Substitutions in a minibinder against a plasmid stabilization protein

The starting design is a 66-residue minibinder that lays its first and third helices against a largely helical face of its target, a plasmid stabilization protein from the Parcubacteria group.

Target sequence: MKVRYTKVALAELRDIFTYIVRDNPVAARAVIQQIEYVVERVTEFPGIGRTTDEGEVRIFPTPPFPYLVFYTVEREEVIIRNIRHAGRMRP

Starting design: MEKFTDKEVEKITRVADKAFEIAKGLSKKEREKLYKKFRKEAKKAGERDYLFNKIALFIIRYPDDD

Backbone model:
């Protein structure tokens, strides 16, 4: 399947990276690498993510890091909608 | 590895925004070619420089356009 990111998801990724990289460059690298790996997995196997209350949006985690990848599956592509810290998802 | 200063983090953000605009003008094949070249150059300059450019590399590889 093809993959693309929303502008929001790319902005969230940038913000996550810049927040971490200031004080912990090694962790920042590891987080981005793990997010990229998870995105590759959900693109290849779109059904592995947990469904959400918000219709077709699915979630897949980024262990050992506390980030969640939110995505939807369209006809021939996976769209990465958000990348959020699990502790910040709370209403 | 040395921490990044606030000025360096601000530059990372500006470089990422520029990479976003550049990638919008490129085909998928052109982005892949640019990504491979830029990644090679960034890695040659060392781990810190590679990390400095990590988000820009990501944006070049994964733009938001169809």
């Amino acid at each position: 399947m093809k993959v693309r990111y929303t502008k929001v998801a790319l902005a969230e990724l940038r913000d996550i990276f810049t927040y971490i990289v200031r004080d912990n460059p090694v962790a920042a690298r590891a987080v981005i690498q793990q997010i990229e790996y998870v995105v590759e997995r959900v693109t290849e196997f779109p059904g592995i993510g947990r469904t959400t209350d918000e219709g077709e949006v699915r979630i897949f985690p980024t262990p050992p890091f506390p980030y969640l990848v939110f995505y939807t599956v369209e006809r021939e592509e996976v769209i990465i909608r958000n990348i959020r810290h699990a502790g910040r998802m709370r209403p | 590895m040395e921490k990044f200063t606030d000025k360096e983090v601000e530059k990372i953000t500006r470089v990422a925004d520029k990479a976003f605009e550049i990638a919008k003008g490129l085909s998928k094949k052109e982005r892949e070619k640019l990504y491979k070249k830029f990644r090679k150059e960034a890695k040659k300059a060392g781990e810190r420089d590679y990390l400095f450019n990590k988000i820009a590399l990501f944006i070049i590889r994964y733009p938001d356009d169809d």

The binder's third helix covers a hydrophobic strip that includes target Leu10, Leu13 and Phe17, while acidic binder residues pair with target Arg14, Arg22 and Arg29. All structures and effects on binding here are a prediction model's presumably sensible estimates, not measurements. Each step alters the baseline, the best binder so far.

1. What follows from changing Glu47 to Leu and Leu51 to Val? In the third helix, Glu47 forms a salt bridge with target Arg29, and Leu51 rests on target Phe17, Val21, Pro25 and Arg29. The modelled interface deteriorates sharply, with no reliable placement of the binder. Losing a charge pair while shortening a central hydrophobic side chain probably undermines this patch.

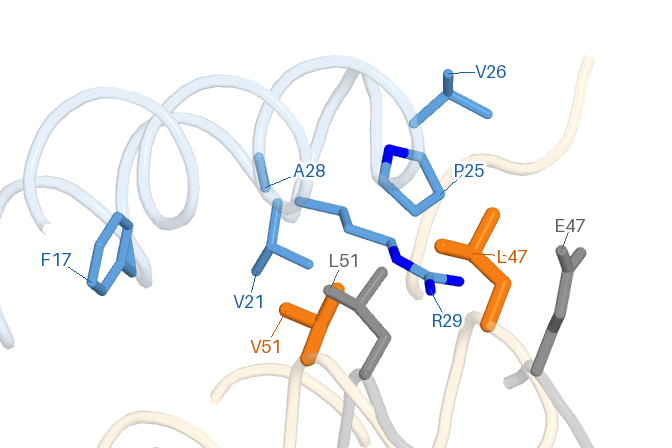
Leu51 to Val and Glu47 to Leu near target Phe17, Val21 and Arg29, with old side chains gray, new ones orange and target residues blue. In every panel, a dashed line is a polar contact in that particular model; a bond that most other predictions lack is treated as absent in the text.

2. How does the binder fare with Asp6 to Glu and Lys54 to Tyr? Asp6, in the first helix, pairs with target Arg22, and Lys54, in the third, lies against target Phe17 and Ile32. Predicted affinity falls steeply, and the pose becomes uncertain. Glutamate keeps the charge, so the bulky tyrosine may be the larger disturbance.

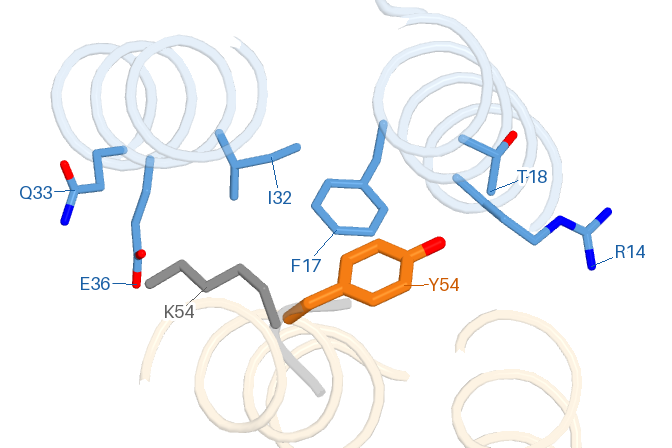
Lys54 to Tyr near target Phe17, Ile32 and Glu36.

3. What do Phe4 to Asp and Tyr62 to Ile do? Phe4, in the opening loop, covers target Val21 and Pro25 and shares a backbone hydrogen bond with target Arg22. Tyr62 ends the third helix against target strand residues Val3 and Tyr5. Predicted binding is greatly reduced, and no dependable pose emerges. Removing aromatic rings from both ends of the interface plausibly loosens it.

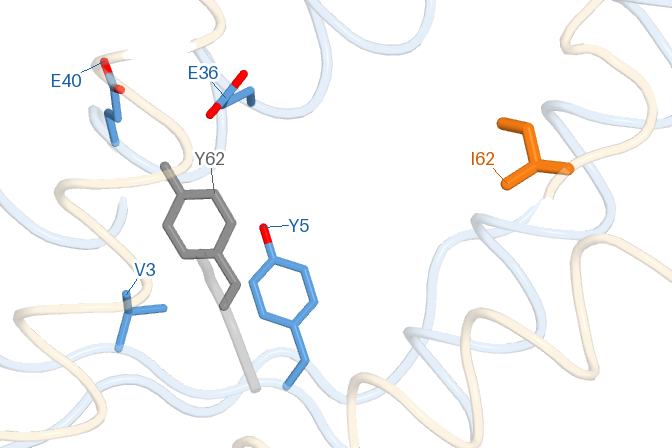
Tyr62 to Ile, overlaid on the earlier pose, near target Val3 and Tyr5.

4. What happens with Lys28 to Asp and Asp65 to Pro? Lys28, in the second helix, has no steady partner, and Asp65, in the tail, only grazes target Arg4. The modelled interface improves, and both substitutions enter the baseline. Asp28 forms salt bridges with target Lys2 and Arg4, Pro65 sits against target Arg4 and Ile79, and binder Ile59 gains target Leu10. The charge reversal probably suits this basic strand, and proline may steady the tail.

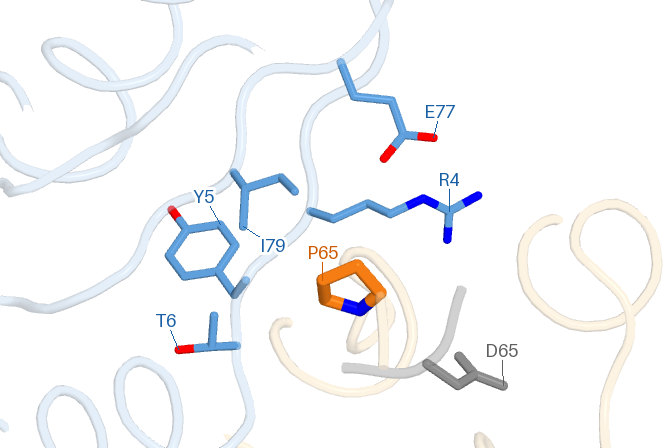
Asp65 to Pro near target Arg4 and Ile79, with the old binder overlaid on the new pose.

5. What comes of Phe4 to Asp with Asp28 to Leu? Phe4 covers target Val21 and Pro25, while Asp28 pairs with target Lys2 and Arg4. The combination is predicted to be severely damaging, and the binder cannot be placed with confidence. Both substitutions look mismatched, offering charge to a nonpolar patch and hydrocarbon to a charged one.

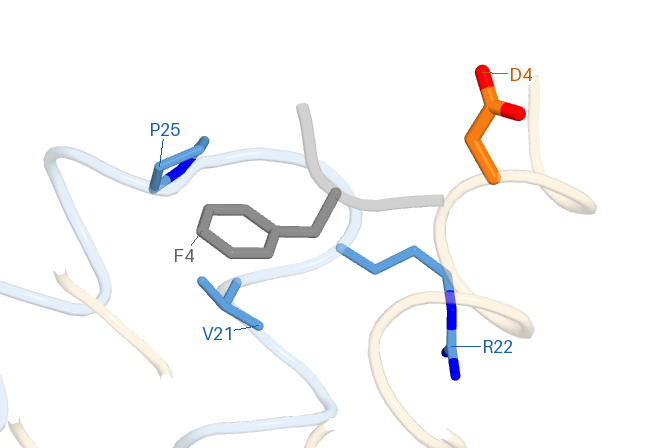
Phe4 to Asp, overlaid on the earlier pose, near target Val21, Arg22 and Pro25.

6. How do Asp17 to Tyr and Tyr62 to Met affect the complex? Asp17, in the first helix, pairs with target Arg14, and Tyr62 meets target Val3 and Tyr5. They are predicted to destabilize it greatly, leaving no trustworthy pose. The missing salt bridge, the missing ring at the strand, or both could be responsible.

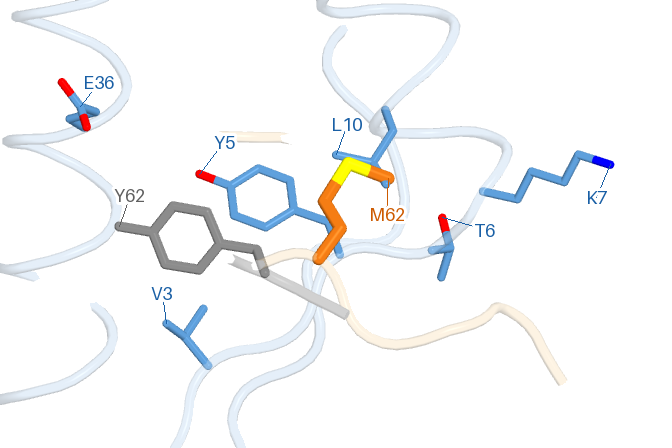
Tyr62 to Met, overlaid on the earlier pose, near target Val3, Tyr5 and Glu36.

7. What about Glu2 to Gly and Phe4 to Asp, both in the opening loop? Glu2 brushes target Pro25, which Phe4 covers along with target Val21. Predicted affinity drops a long way, and the pose is unresolved. Since Glu2 touches so little, suspicion falls on Asp4, although glycine could also slacken the loop.

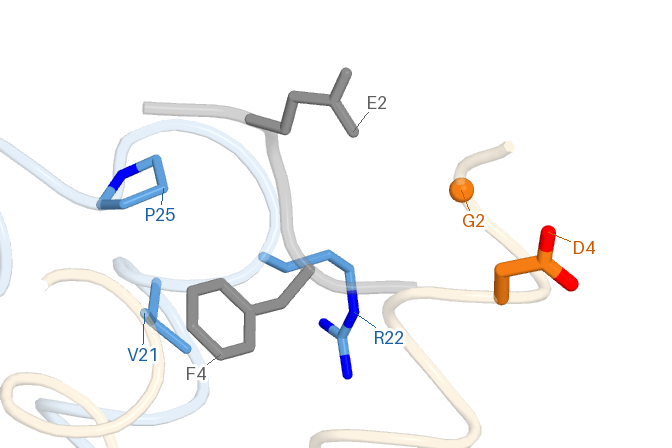
Phe4 to Asp and Glu2 to Gly, overlaid on the earlier pose, near target Val21 and Pro25.

8. What is the effect of Ala16 to Leu and Phe58 to Leu? Ala16, in the first helix, just reaches target Arg14, and Phe58, in the third, sits among target Tyr5, Leu13, Ile32 and Glu36. The modelled interface deteriorates badly, with no credible arrangement to inspect. Leucine might crowd position 16 or fit the space at 58 poorly.

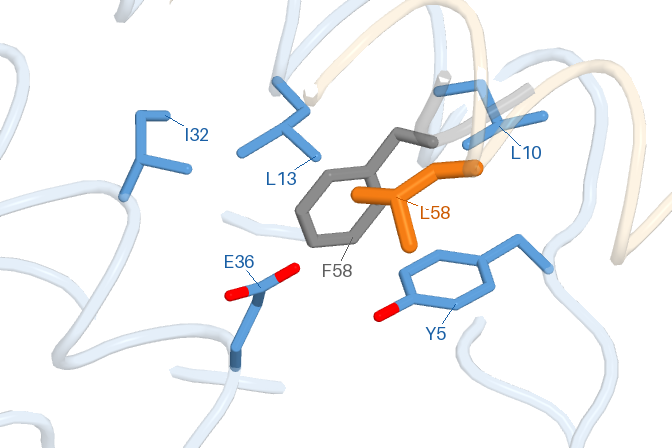
Phe58 to Leu among target Tyr5, Leu13, Ile32 and Glu36.

9. Where does Phe4 to Asp lead alongside Asp64 to Glu? Phe4 lies on target Val21 and Pro25, and tail residue Asp64 on target Thr6 and Lys7. Predicted binding is heavily reduced, and no clear pose forms. Every variant with Asp4 so far behaves this way, suggesting that the patch disfavors an acid, though that substitution never appears alone.

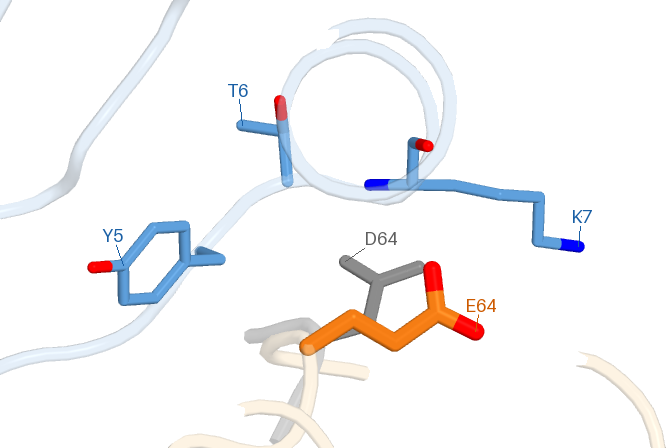
Asp64 to Glu near target Tyr5, Thr6 and Lys7.

10. How do Phe4 to Met and Phe58 to Val compare with the baseline? The first ring covers target Val21 and Pro25, the second target Tyr5, Leu13, Ile32 and Glu36. Predicted affinity falls. Met4 keeps target Val21 and the backbone bond to target Arg22, and Val58 keeps only target Tyr5 and Leu13. Binder Pro65 gains target Thr6, but the thinner packing probably outweighs this.

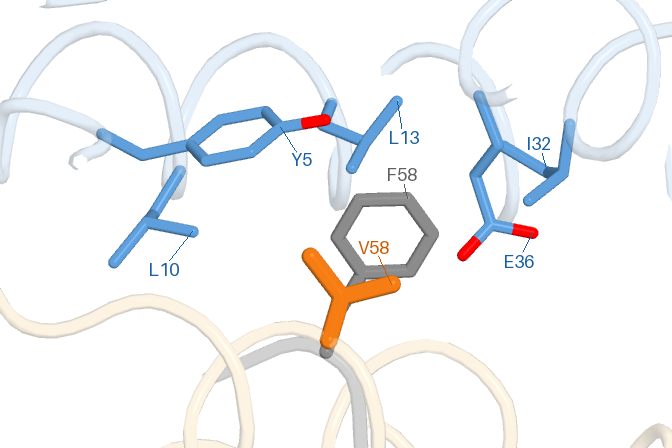
Phe58 to Val among target Tyr5, Leu13 and Ile32.

11. What results from Ala16 to Leu with Phe20 to Ala? Ala16 skims target Arg14, and Phe20, one turn along, leans on target Lys7 and Leu10. The pair is predicted to be very damaging, and the binder's position is left in doubt. Alanine cannot replace the ring's surface, and leucine may again be too large at 16.

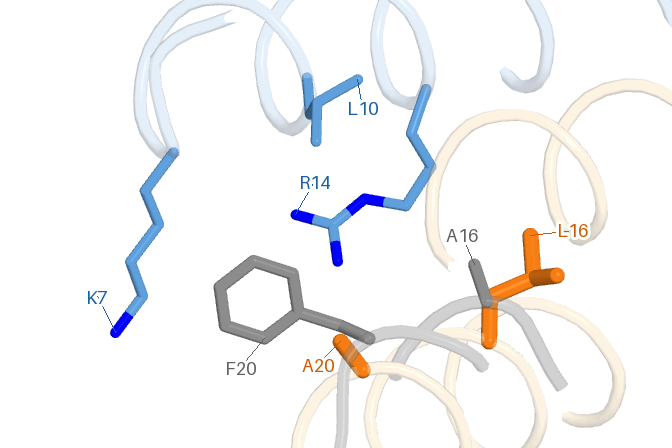
Phe20 to Ala and Ala16 to Leu near target Lys7, Leu10 and Arg14.

12. What do Ala16 to Ser and Asp64 to Ser bring? Ala16 hardly meets target Arg14, while Asp64 rests against target Thr6 and Lys7. They are predicted to stabilize the complex and are carried forward. Ser16 hydrogen-bonds to target Arg14, and Ser64 to the backbone of target Tyr5. Binder Pro65 and Asp66 settle on target Thr6, and Asp66 bonds to the backbone of target Lys7. These gains seem to outweigh Asp28 losing target Lys2 and Pro65 losing target Ile79.

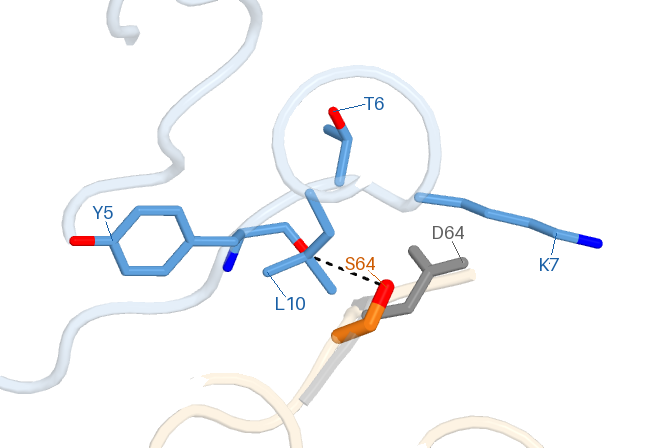
Asp64 to Ser near target Tyr5, Thr6 and Lys7.

13. What happens with Phe58 to Ile and Pro63 to Phe? Phe58 now touches target Tyr5, Leu10, Leu13, Ile32 and Glu36, while Pro63 meets target Arg4 and shares a backbone bond with target Tyr5. Predicted affinity rises, making this the baseline. Ile58 retains target Tyr5, Leu13 and Glu36, Phe63 covers target Lys7 and Leu10, and binder Tyr62 takes over the backbone bond. Binder Lys54 loses target Phe17, and binder Arg61 and Tyr62 lose polar links to target Glu36. The new ring may more than repay these losses.

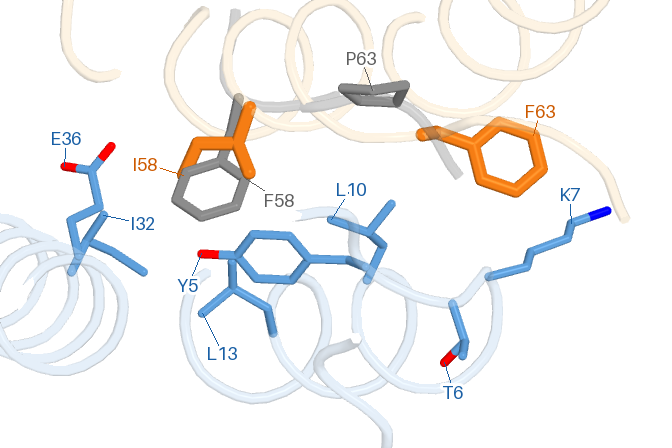
Phe58 to Ile and Pro63 to Phe near target Tyr5, Lys7, Leu10 and Leu13.

14. How does the design respond to Lys3 to Pro and Phe20 to Met? Lys3 lies against target Asp23, and Phe20 against target Lys7 and Leu10. Predicted binding is reduced. Pro3 only grazes target Arg22 and Pro25, while Met20 keeps the ring's partners. The cost may lie in removing a lysine beside an acid, or in methionine's greater flexibility.

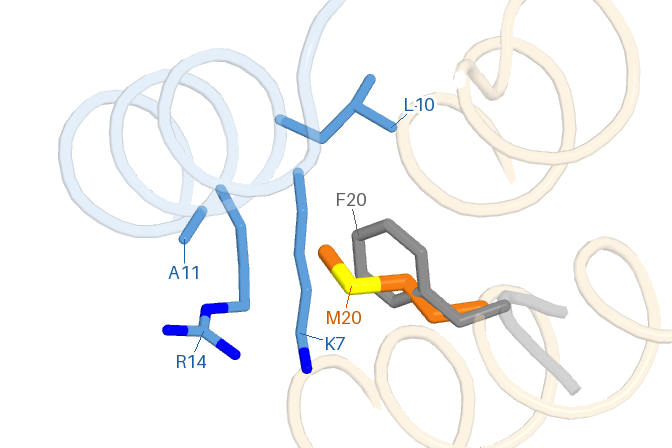
Phe20 to Met near target Lys7 and Leu10.

15. What follows from Lys3 to Trp and Asp28 to Ala? Lys3 contacts target Asp23, and in this baseline Asp28 again pairs with target Lys2. The modelled interface deteriorates. Trp3 lies on target Pro25 instead, and Ala28 has no lasting contact. Giving up complementary charges at both edges is a likely cause.

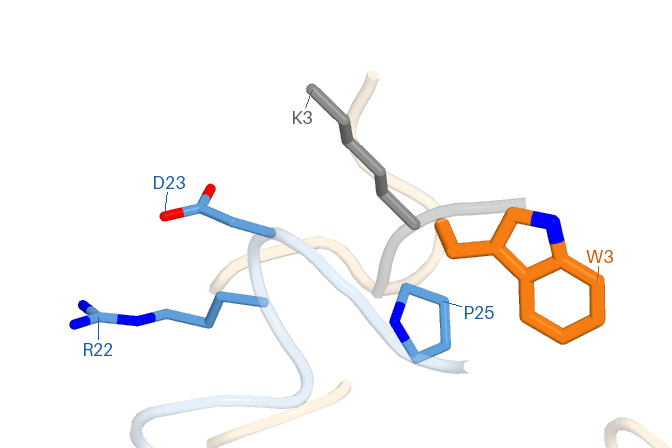
Lys3 to Trp near target Asp23 and Pro25.

16. What comes of Met1 to Phe and Tyr62 to Val? Met1 touches target Pro25, while Tyr62 covers target Val3 and Tyr5 and bonds to the latter's backbone. The pair is predicted to destabilize the complex. Phe1 spreads over target Pro25, Val26 and Arg29, but Val62 keeps only its packing against target Tyr5. The hold on the strand appears to matter more than added contact at the binder's tip.

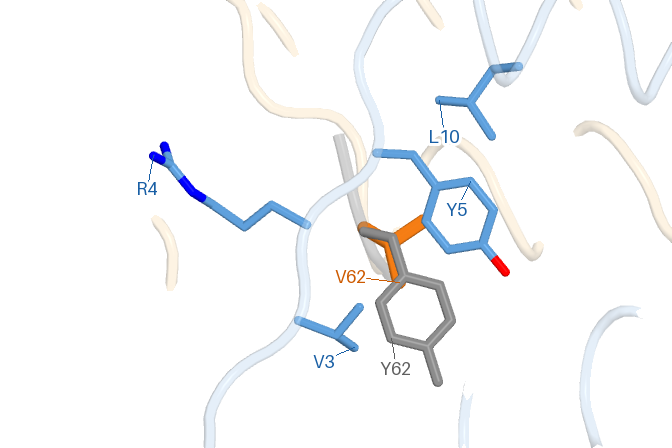
Tyr62 to Val near target Val3 and Tyr5.

17. What do Ile12 to Val and Leu51 to Phe do? Both original residues touch target Phe17, and Leu51 also meets target Pro25 and Arg29. Predicted affinity falls sharply. Yet Val12 adds target Thr18, Phe51 adds target Val21 and Ala28, and the opening loop rearranges, with binder Phe4 leaving target Pro25 and reaching target Phe17. The contacts alone do not explain so large a loss, though crowding is possible.

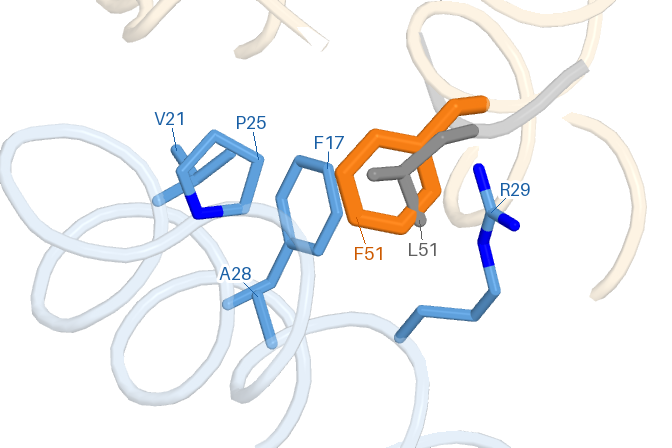
Leu51 to Phe among target Phe17, Val21, Pro25, Ala28 and Arg29.

18. How do Met1 to Pro and Thr13 to Tyr fare? Met1 rests on target Pro25, and Thr13, in the first helix, on target Arg14. Predicted binding is essentially unchanged, so the baseline stays. Pro1 meets target Val26, while Tyr13 lies on target Arg14 and Thr18 and hydrogen-bonds to target Asp15 and Thr18. Binder Ile12 trades target Phe17 for Thr18, which may offset the new bonds.

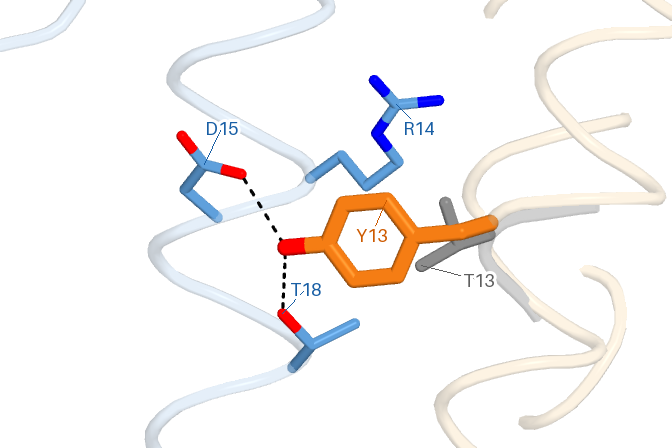
Thr13 to Tyr near target Arg14, Asp15 and Thr18.

The best design overall comes from step 13 and carries Ala16 to Ser, Lys28 to Asp, Phe58 to Ile, Pro63 to Phe, Asp64 to Ser and Asp65 to Pro. Its predicted binding is greatly improved over the start, and its interface is modelled with confidence.

Final design: MEKFTDKEVEKITRVSDKAFEIAKGLSDKEREKLYKKFRKEAKKAGERDYLFNKIALIIIRYFSPD

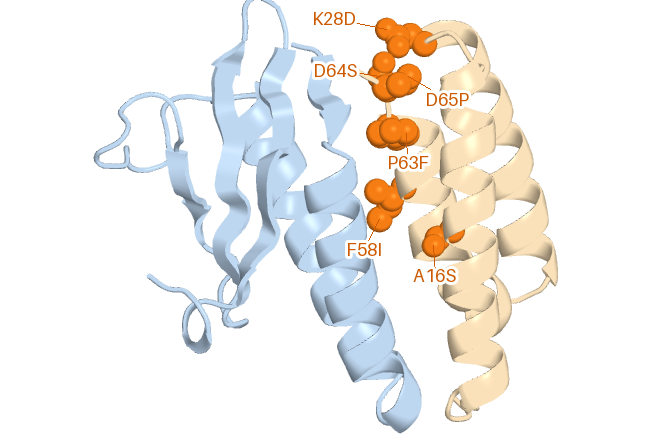
The whole final complex, with the target pale blue, the binder pale orange and side chains that differ from the start as orange spheres.

Because substitutions come in pairs, preferences at single positions are inferences. The predictions favor an aliphatic center, with binder Ile12, Leu51, Ile55, Ile58 and Ile59 covering target Leu10, Leu13 and Phe17. At the ends they favor aromatic rings: binder Phe4 on target Val21 and Pro25, Tyr62 on target Val3 and Tyr5, and Phe20 and Phe63 on target Lys7 and Leu10. Around the rim they favor acids at binder positions 6, 17, 28 and 47, facing target Arg22, Arg14, Lys2 and Arg29 respectively, and lysines at 3 and 54 beside target Asp23 and Glu36. Small polar side chains appear to suit binder positions 16 and 64, and proline suits 65.

In the binder, the predictions argue against aspartate at 4, leucine at 16, replacing the rings at 20 or 62, removing the rim's acids, and either shrinking or enlarging Leu51, even when a larger side chain touches more of the target.